Reading an antibody interface with an immunity protein

An arginine on a helix, flanked by hydrophobic side chains, marks the binding site on this target, an immunity protein from Enterobacterales. The binder is an antibody Fv. All structures and outcomes here are predicted by a model, and none is measured.

Target sequence: MINFKEMIERESVENILLYLAPLRSFPDIDNMFVRYKFEIIEKGLLYPAYANLLKGGMFIEDEKGHTRKGPNWKEPEFVTKKKYGIE

Starting design: VH: QVQLVESGGGVVQPGRSLRLSCAASGFIISDDLMHWVRQAPGKGLEWVAIISLSSGGTYYADSVKGRFTISRDNSKNTLHLQMNSLRAEDTAIYYCARDSEEFFEDHYSISMDVWGQGTTVTVSS VL: QSVLTQPPSVSEAPRQRVTISCSGSSSNIGSSNVNWYQQFPGKAPKLLIYYNNKRPSGVSDRFSGSKSGTSASLAISGLQSEDEAYYYCAAMPMHKIETVFGGGTKLTVL

The predicted pose of the binder on its target:
Amino acid sequence: MINFKEMIERESVENILLYLAPLRSFPDIDNMFVRYKFEIIEKGLLYPAYANLLKGGMFIEDEKGHTRKGPNWKEPEFVTKKKYGIE
Amino acid sequence: QVQLVESGGGVVQPGRSLRLSCAASGFIISDDLMHWVRQAPGKGLEWVAIISLSSGGTYYADSVKGRFTISRDNSKNTLHLQMNSLRAEDTAIYYCARDSEEFFEDHYSISMDVWGQGTTVTVSS
Amino acid sequence: QSVLTQPPSVSEAPRQRVTISCSGSSSNIGSSNVNWYQQFPGKAPKLLIYYNNKRPSGVSDRFSGSKSGTSASLAISGLQSEDEAYYYCAAMPMHKIETVFGGGTKLTVL
């Protein structure tokens, strides 16, 4: 069971997006931040972080607008270390 | 038996204040996002305010910003709405609601799954 | 004027099917998940549909939801007199914390 609460509380917005954006829709991620890191949404910081990663080639979007790993995507360290119950 | 019960409504003149309470039972109020939603007579639902579960961050509808304050008292498991500078257009039934989460394999949702019965606020001269 | 537009009323005969529309924009329905609430006269709202098409425990499978583009729809099949109520769609616009509700639709079972 992945501990999303601890992950979202402890990791940078950018690293959380590198893990979650290829796996979950953006509205779902937004709602996770509303619940677990309210200030990021209140301050309007989520989408600019996503946009920077997209511009930097960490993501590409498919024909339906879904986020995929881009040519510059790198696995965040917390995923490699299997933190928060990641397998 | 998850339950929310509002109280504190009444009839007041414009410019006066009221404090609404919402007593929660069957769950810990600080574990969930909490809302106030109102409904003017014969009208639809209007979202009023939200309070976050961890940091106490709050957000308000433009129509009440600066006049209303959402808060909670975790020791009493109670949500509050302090309503100052009341206007005739604030006349409504006020509901508190719990916003809870559900995880699916690759989906995440939040929704207002528990509502109180409402408390009526009437602002008239 | 509601940001999410619903017909003010719909009606249909018992045992028939009715749909209630909810029209929004790319900034709300187009970029968020839609919930539906049922409200009987004099009662509190009740969660009916969440995440566009999911039903809470205890909600009949006669109720179904869908979302396409900037619109959502609630369908009710096998209409019964106890389905007479107000129905509200709701969404949280992208980059916002507020919830917006549709204006509500009164369902009458003829």

Numbering is sequential along each chain. Binder residues are labelled heavy-chain or light-chain, and unlabelled residues, such as that arginine, R35, belong to the target. Each round modifies the running best, initially the starting design.

Round 1. Claim: heavy-chain Y108I, in CDR-H3, makes a better binder than the running best. Agree or disagree? Result: disagree; predicted binding is far worse. The tyrosine lies against D28, N31 and M32, with a backbone hydrogen bond to D28. Isoleucine yields no reliable pose, so the contacts cannot say why.

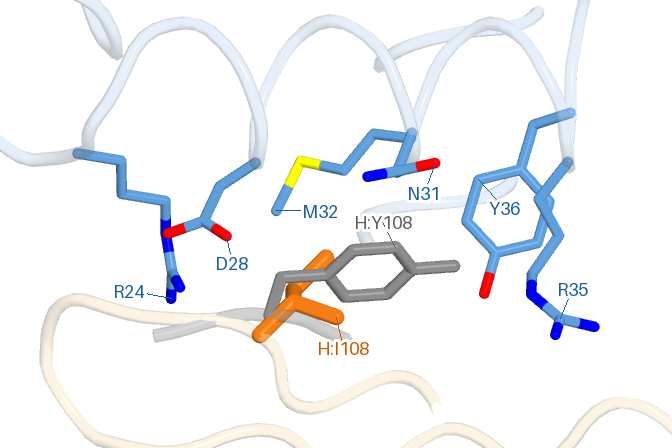
Heavy-chain Y108I near D28, N31 and M32, with the old side chain gray, the new one orange and target residues blue. Here and below, any dashes link polar atoms that lie close in one sampled model; the discussion ignores those that don't recur across predictions.

Round 2. Does heavy-chain Y108K improve binding over the running best? Result: no, predicted binding declines sharply. Lysine forms a salt bridge with D28, but sits near the positive R24 and gives up the tyrosine's contact with M32. Heavy-chain D31 and D32 also lose their bonds to R35. The new charge pair apparently cannot replace the ring.

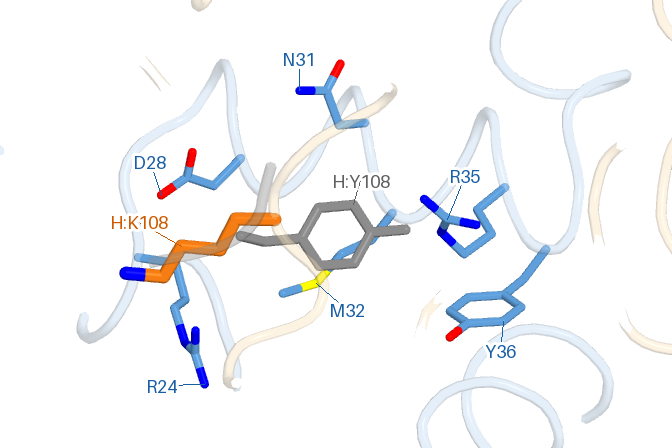
Heavy-chain Y108K near R24, D28 and M32.

Round 3. How would you rate heavy-chain I50L, E101H and D106I together? Result: most likely very harmful to predicted binding. In the running best, heavy-chain I50 touches F38, heavy-chain E101 pairs with R35 and hydrogen-bonds to Y36, and heavy-chain D106 grazes the target. The variant cannot be placed confidently. Losing the glutamate's charge is a plausible but unisolated cause.

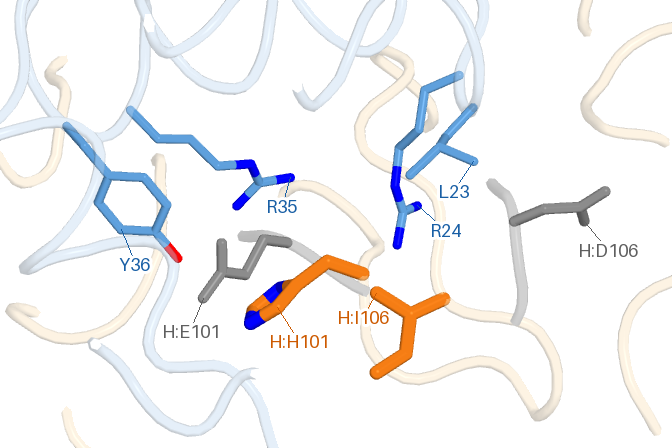
Heavy-chain E101H and D106I with L23, R24, R35 and Y36.

Round 4. Is heavy-chain E105Q with light-chain S32F and I97R a tighter or looser binder? Result: much looser, the model predicts. None of the new residues holds a steady contact. The glutamate's backbone bond to R24 disappears, as does the isoleucine's packing against F38, I41 and E42. Arginine may suit that largely hydrophobic patch poorly, though any of the substitutions could contribute.

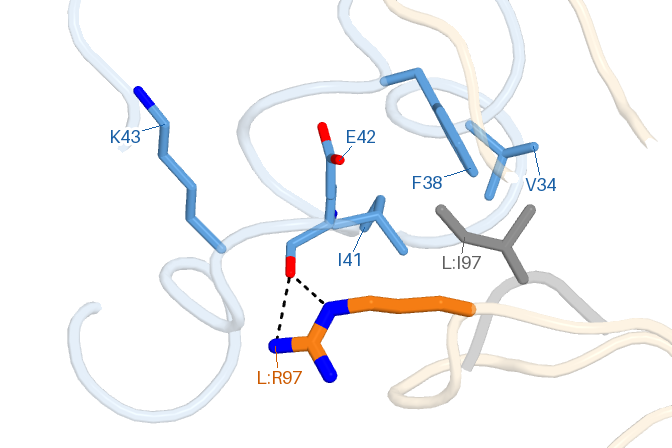
Light-chain I97R near F38, I41 and E42.

Round 5. Claim: light-chain K54Q, in CDR-L2, beats the running best. Agree or disagree? Result: agree; it is predicted to bind better and is carried forward. Neither lysine nor glutamine steadily touches the target. Light-chain M94 gains contact with P27, while heavy-chain E105 and H107 lose backbone bonds to R24. These shifts do not clearly explain the gain.

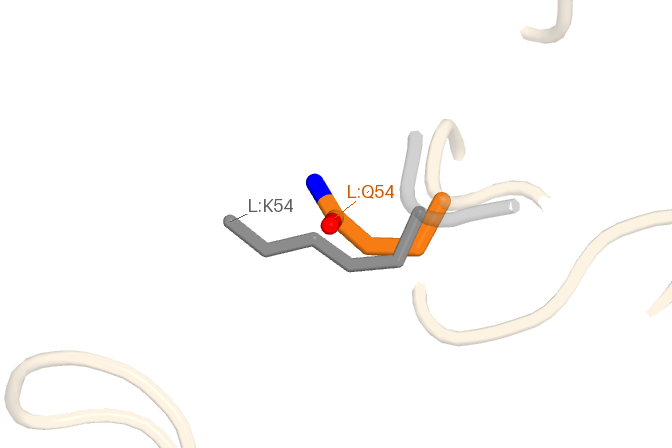
Light-chain K54Q, with no target residue close enough to draw.

Round 6. Does heavy-chain D106F with Y108Q improve binding? Result: no, predicted binding falls steeply. The aspartate only brushes L23, R24 and D28, whereas the tyrosine rests on D28, N31 and M32. With no trustworthy pose, the tyrosine's removal is only a suspect, supported by the earlier single substitutions.

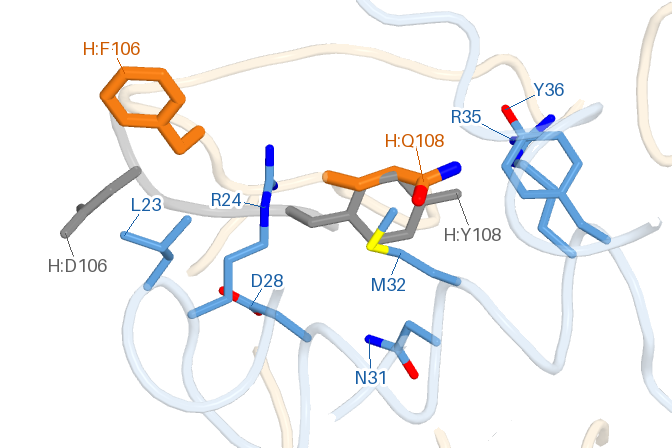
Heavy-chain Y108Q and D106F with R24, D28, N31 and M32.

Round 7. How would you rate heavy-chain Y108R? Result: most likely very harmful, according to the model. Arginine reaches F4 and M32 but leaves D28, and its backbone bonds to N31 instead. Heavy-chain D99 gains a salt bridge to R35 while heavy-chain D32 and E101 lose theirs, suggesting that the loop sits differently without the ring.

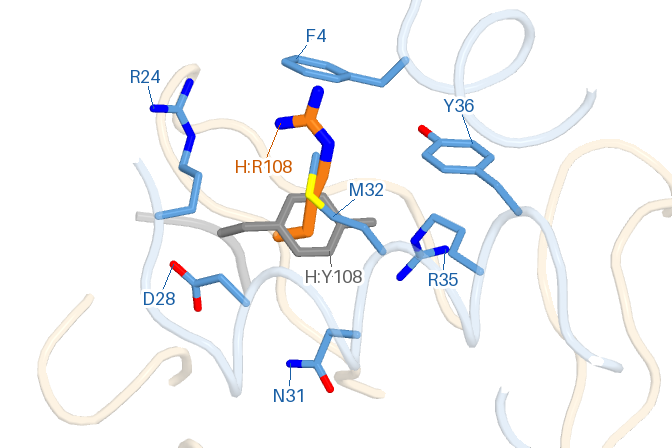
Heavy-chain Y108R near F4, D28, M32 and R35.

Round 8. Is heavy-chain I50D with Y108V tighter or looser? Result: far looser in the prediction. The pair puts a charge where isoleucine meets F38 and shrinks the residue lying on N31 and M32. Either could be costly, and no dependable pose emerges.

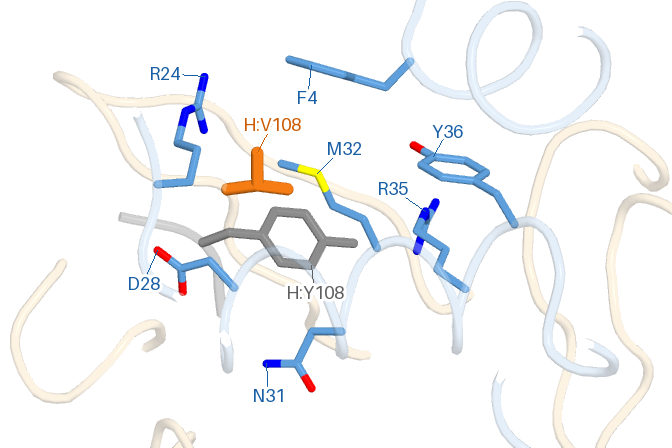
Heavy-chain Y108V near D28, N31 and M32.

Round 9. Claim: heavy-chain Y108A improves on the running best. Agree or disagree? Result: disagree; modelled binding is far worse. Alanine still touches D28 and M32, but its backbone bond moves from D28 to N31, and heavy-chain E101 loses its salt bridge to R35. Small, branched and charged replacements all fall short, so the tyrosine's shape probably matters.

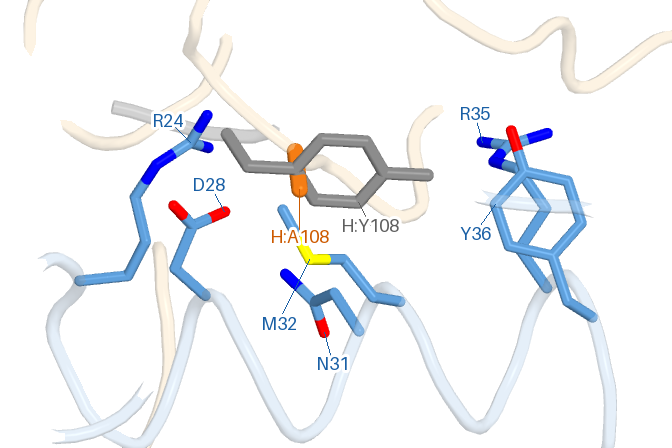
Heavy-chain Y108A near D28, N31, M32 and R35.

Round 10. Does heavy-chain S109T with light-chain M94L and H95F improve binding? Result: yes, predicted binding improves, and all three are carried forward. Threonine adds a hydrogen bond to N31, and leucine keeps methionine's contacts with F26, P27 and D30. Phenylalanine retains histidine's contact with Y47 and backbone bond to D30, while also reaching F26 and L46. A less polar ring plausibly suits this hydrophobic cluster, but the credit cannot be divided.

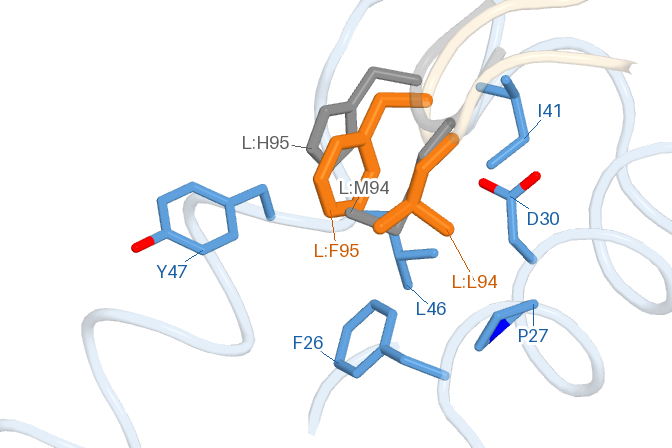
Light-chain H95F and M94L with F26, P27, L46 and Y47.

Round 11. How would you rate heavy-chain I110L with light-chain I97L? Result: most likely beneficial to predicted binding, and the pair joins the running best. The heavy-chain leucine keeps N31 and V34 and adds R35. The light-chain leucine keeps F38, I41 and E42 and adds V34. Branching farther from the backbone may fit this helix better, even though heavy-chain T109 loses its bond to N31 and heavy-chain Y108 its packing against D28.

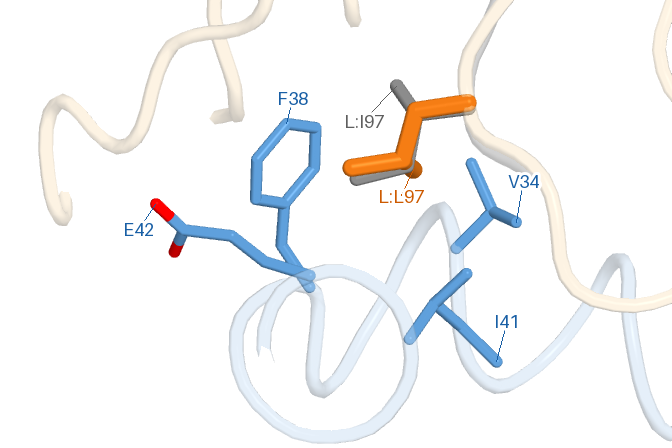
Light-chain I97L near V34, F38, I41 and E42.

Round 12. Is heavy-chain L53I and D106V with light-chain S32Y tighter or looser? Result: much looser, as modelled. Isoleucine touches R35 just as leucine does, and tyrosine finds no steady partner where serine grazes P27. Valine loses the backbone bond that the aspartate now makes to R24. Heavy-chain D31 and D32 also release R35, but no single substitution can be blamed.

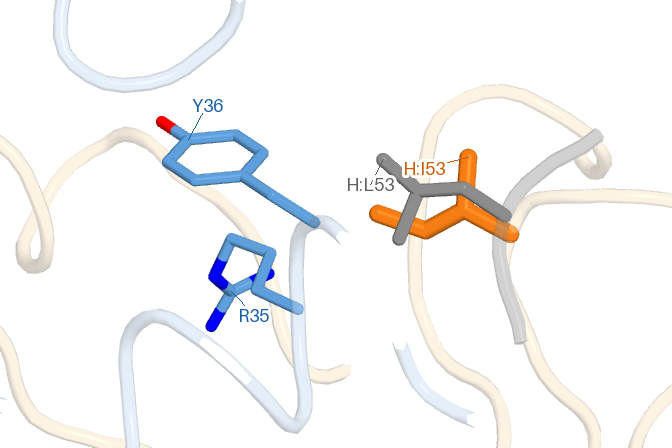
Heavy-chain L53I beside R35 and Y36.

Round 13. Claim: heavy-chain S52A with E101Y makes a better binder. Agree or disagree? Result: disagree; it is expected to bind far worse. The serine touches F38, and the glutamate bonds to R35 and Y36. The variant has no confident placement, but tyrosine cannot supply the salt bridge, which may account for the drop.

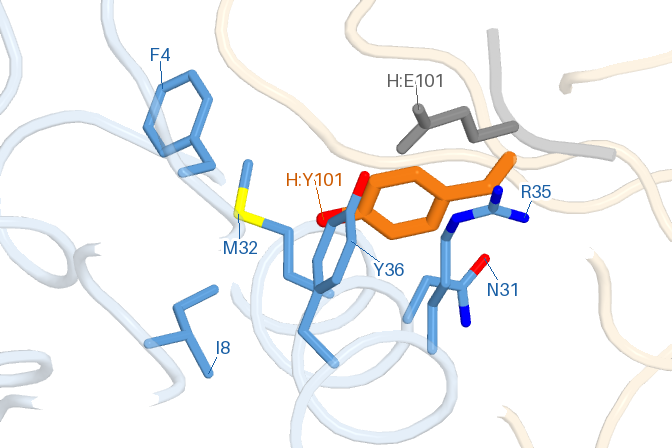
Heavy-chain E101Y, laid onto the earlier design's pose, near R35 and Y36.

Round 14. Does heavy-chain L110Q improve binding? Result: no, predicted binding declines. Glutamine still touches N31 and hydrogen-bonds to R35, but loses leucine's packing against V34 and R35 and its backbone bond to N31. Hydrophobic contact seems worth more here than the new polar bond.

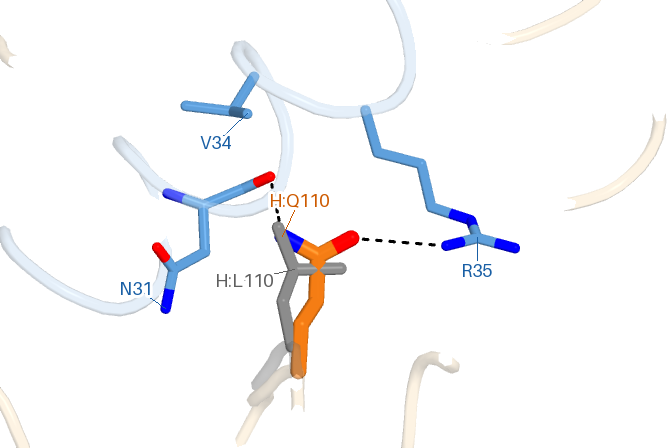
Heavy-chain L110Q near N31, V34 and R35.

Round 15. How would you rate heavy-chain F103V with Y108R? Result: most likely harmful to computed binding. Valine loses phenylalanine's contact with F4. Arginine touches F4 and M32 but lacks the tyrosine's backbone bond to D28, and heavy-chain D31 and D32 again let go of R35. Round 7 suggests that the arginine alone could explain a loss.

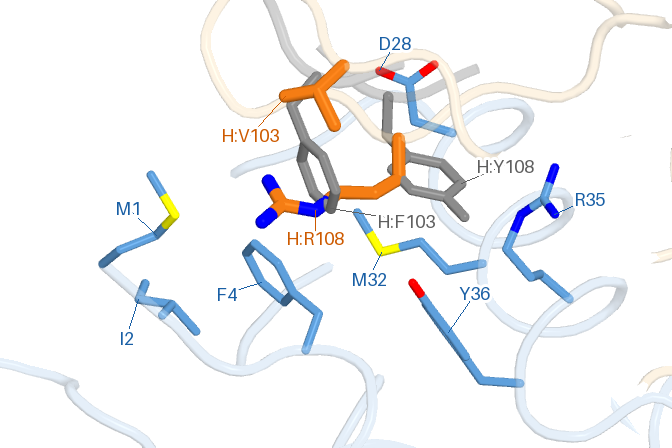
Heavy-chain Y108R and F103V with F4, D28 and M32.

Round 16. Is heavy-chain Y108N with T109D tighter or looser? Result: predicted to be far looser. Asparagine touches D28 and M32, with its backbone bond shifted from D28 to N31. Aspartate, replacing a threonine that only skims N31, bonds through its backbone to R35. Heavy-chain D31 and D32 lose R35, echoing other tyrosine replacements, though the two substitutions cannot be separated.

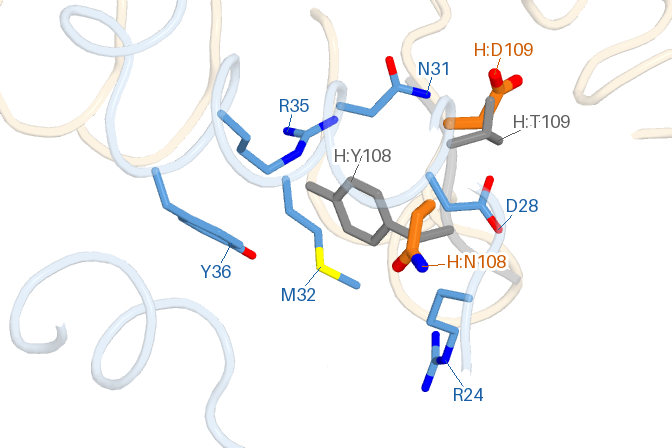
Heavy-chain Y108N and T109D with D28, N31, M32 and R35.

Round 17. Claim: heavy-chain G57N, in CDR-H2, beats the running best. Agree or disagree? Result: disagree; predicted binding is about equal, and glycine stays. Asparagine rests against F38, which glycine scarcely reaches. That ring already has several partners, so another may add little.

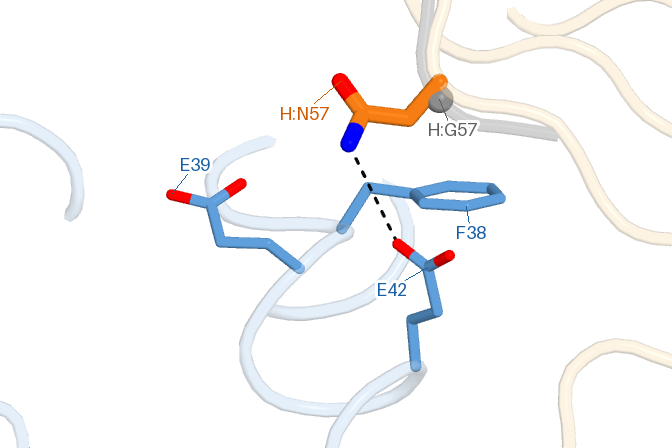
Heavy-chain G57N near F38, E39 and E42.

The overall best comes from round 11 and carries heavy-chain S109T and I110L with light-chain K54Q, M94L, H95F and I97L. It is predicted to bind far better than the starting design, with a confidently modelled interface.

Final design: VH: QVQLVESGGGVVQPGRSLRLSCAASGFIISDDLMHWVRQAPGKGLEWVAIISLSSGGTYYADSVKGRFTISRDNSKNTLHLQMNSLRAEDTAIYYCARDSEEFFEDHYTLSMDVWGQGTTVTVSS VL: QSVLTQPPSVSEAPRQRVTISCSGSSSNIGSSNVNWYQQFPGKAPKLLIYYNNQRPSGVSDRFSGSKSGTSASLAISGLQSEDEAYYYCAAMPLFKLETVFGGGTKLTVL

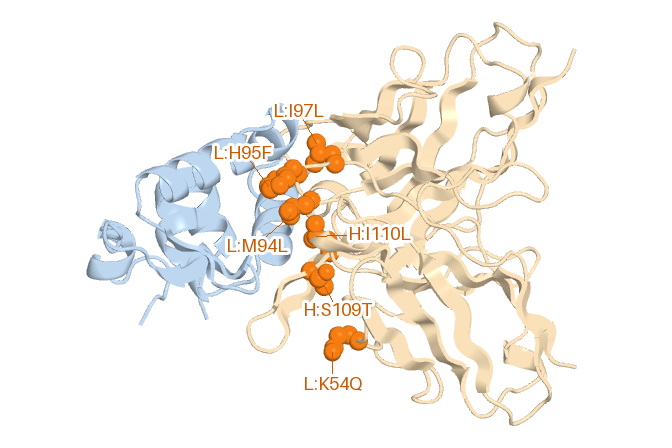
The final complex, with the target pale blue, the binder pale orange and side chains that differ from the start as orange spheres.

What does this target want? Around R35, the predictions favor acidic heavy-chain D32 and E101, backed by a backbone bond from heavy-chain D31. Over N31 and M32 they favor tyrosine at heavy-chain 108, although no other aromatic residue is tested there. Along V34, F38 and I41 they favor hydrophobic side chains, with leucine at heavy-chain 110 and light-chain 97. Near F26, L46 and Y47 they favor light-chain L94 and F95, a preference seen only in combination.

The predictions argue against replacing heavy-chain Y108 or putting polar glutamine at heavy-chain 110. Less directly, they discourage removing the charge of heavy-chain E101 or placing charges against F38. They also warn against prizing a new bond in isolation: every variant that gains a salt bridge from heavy-chain D99 to R35 loses other bonds to that arginine and is predicted to bind worse.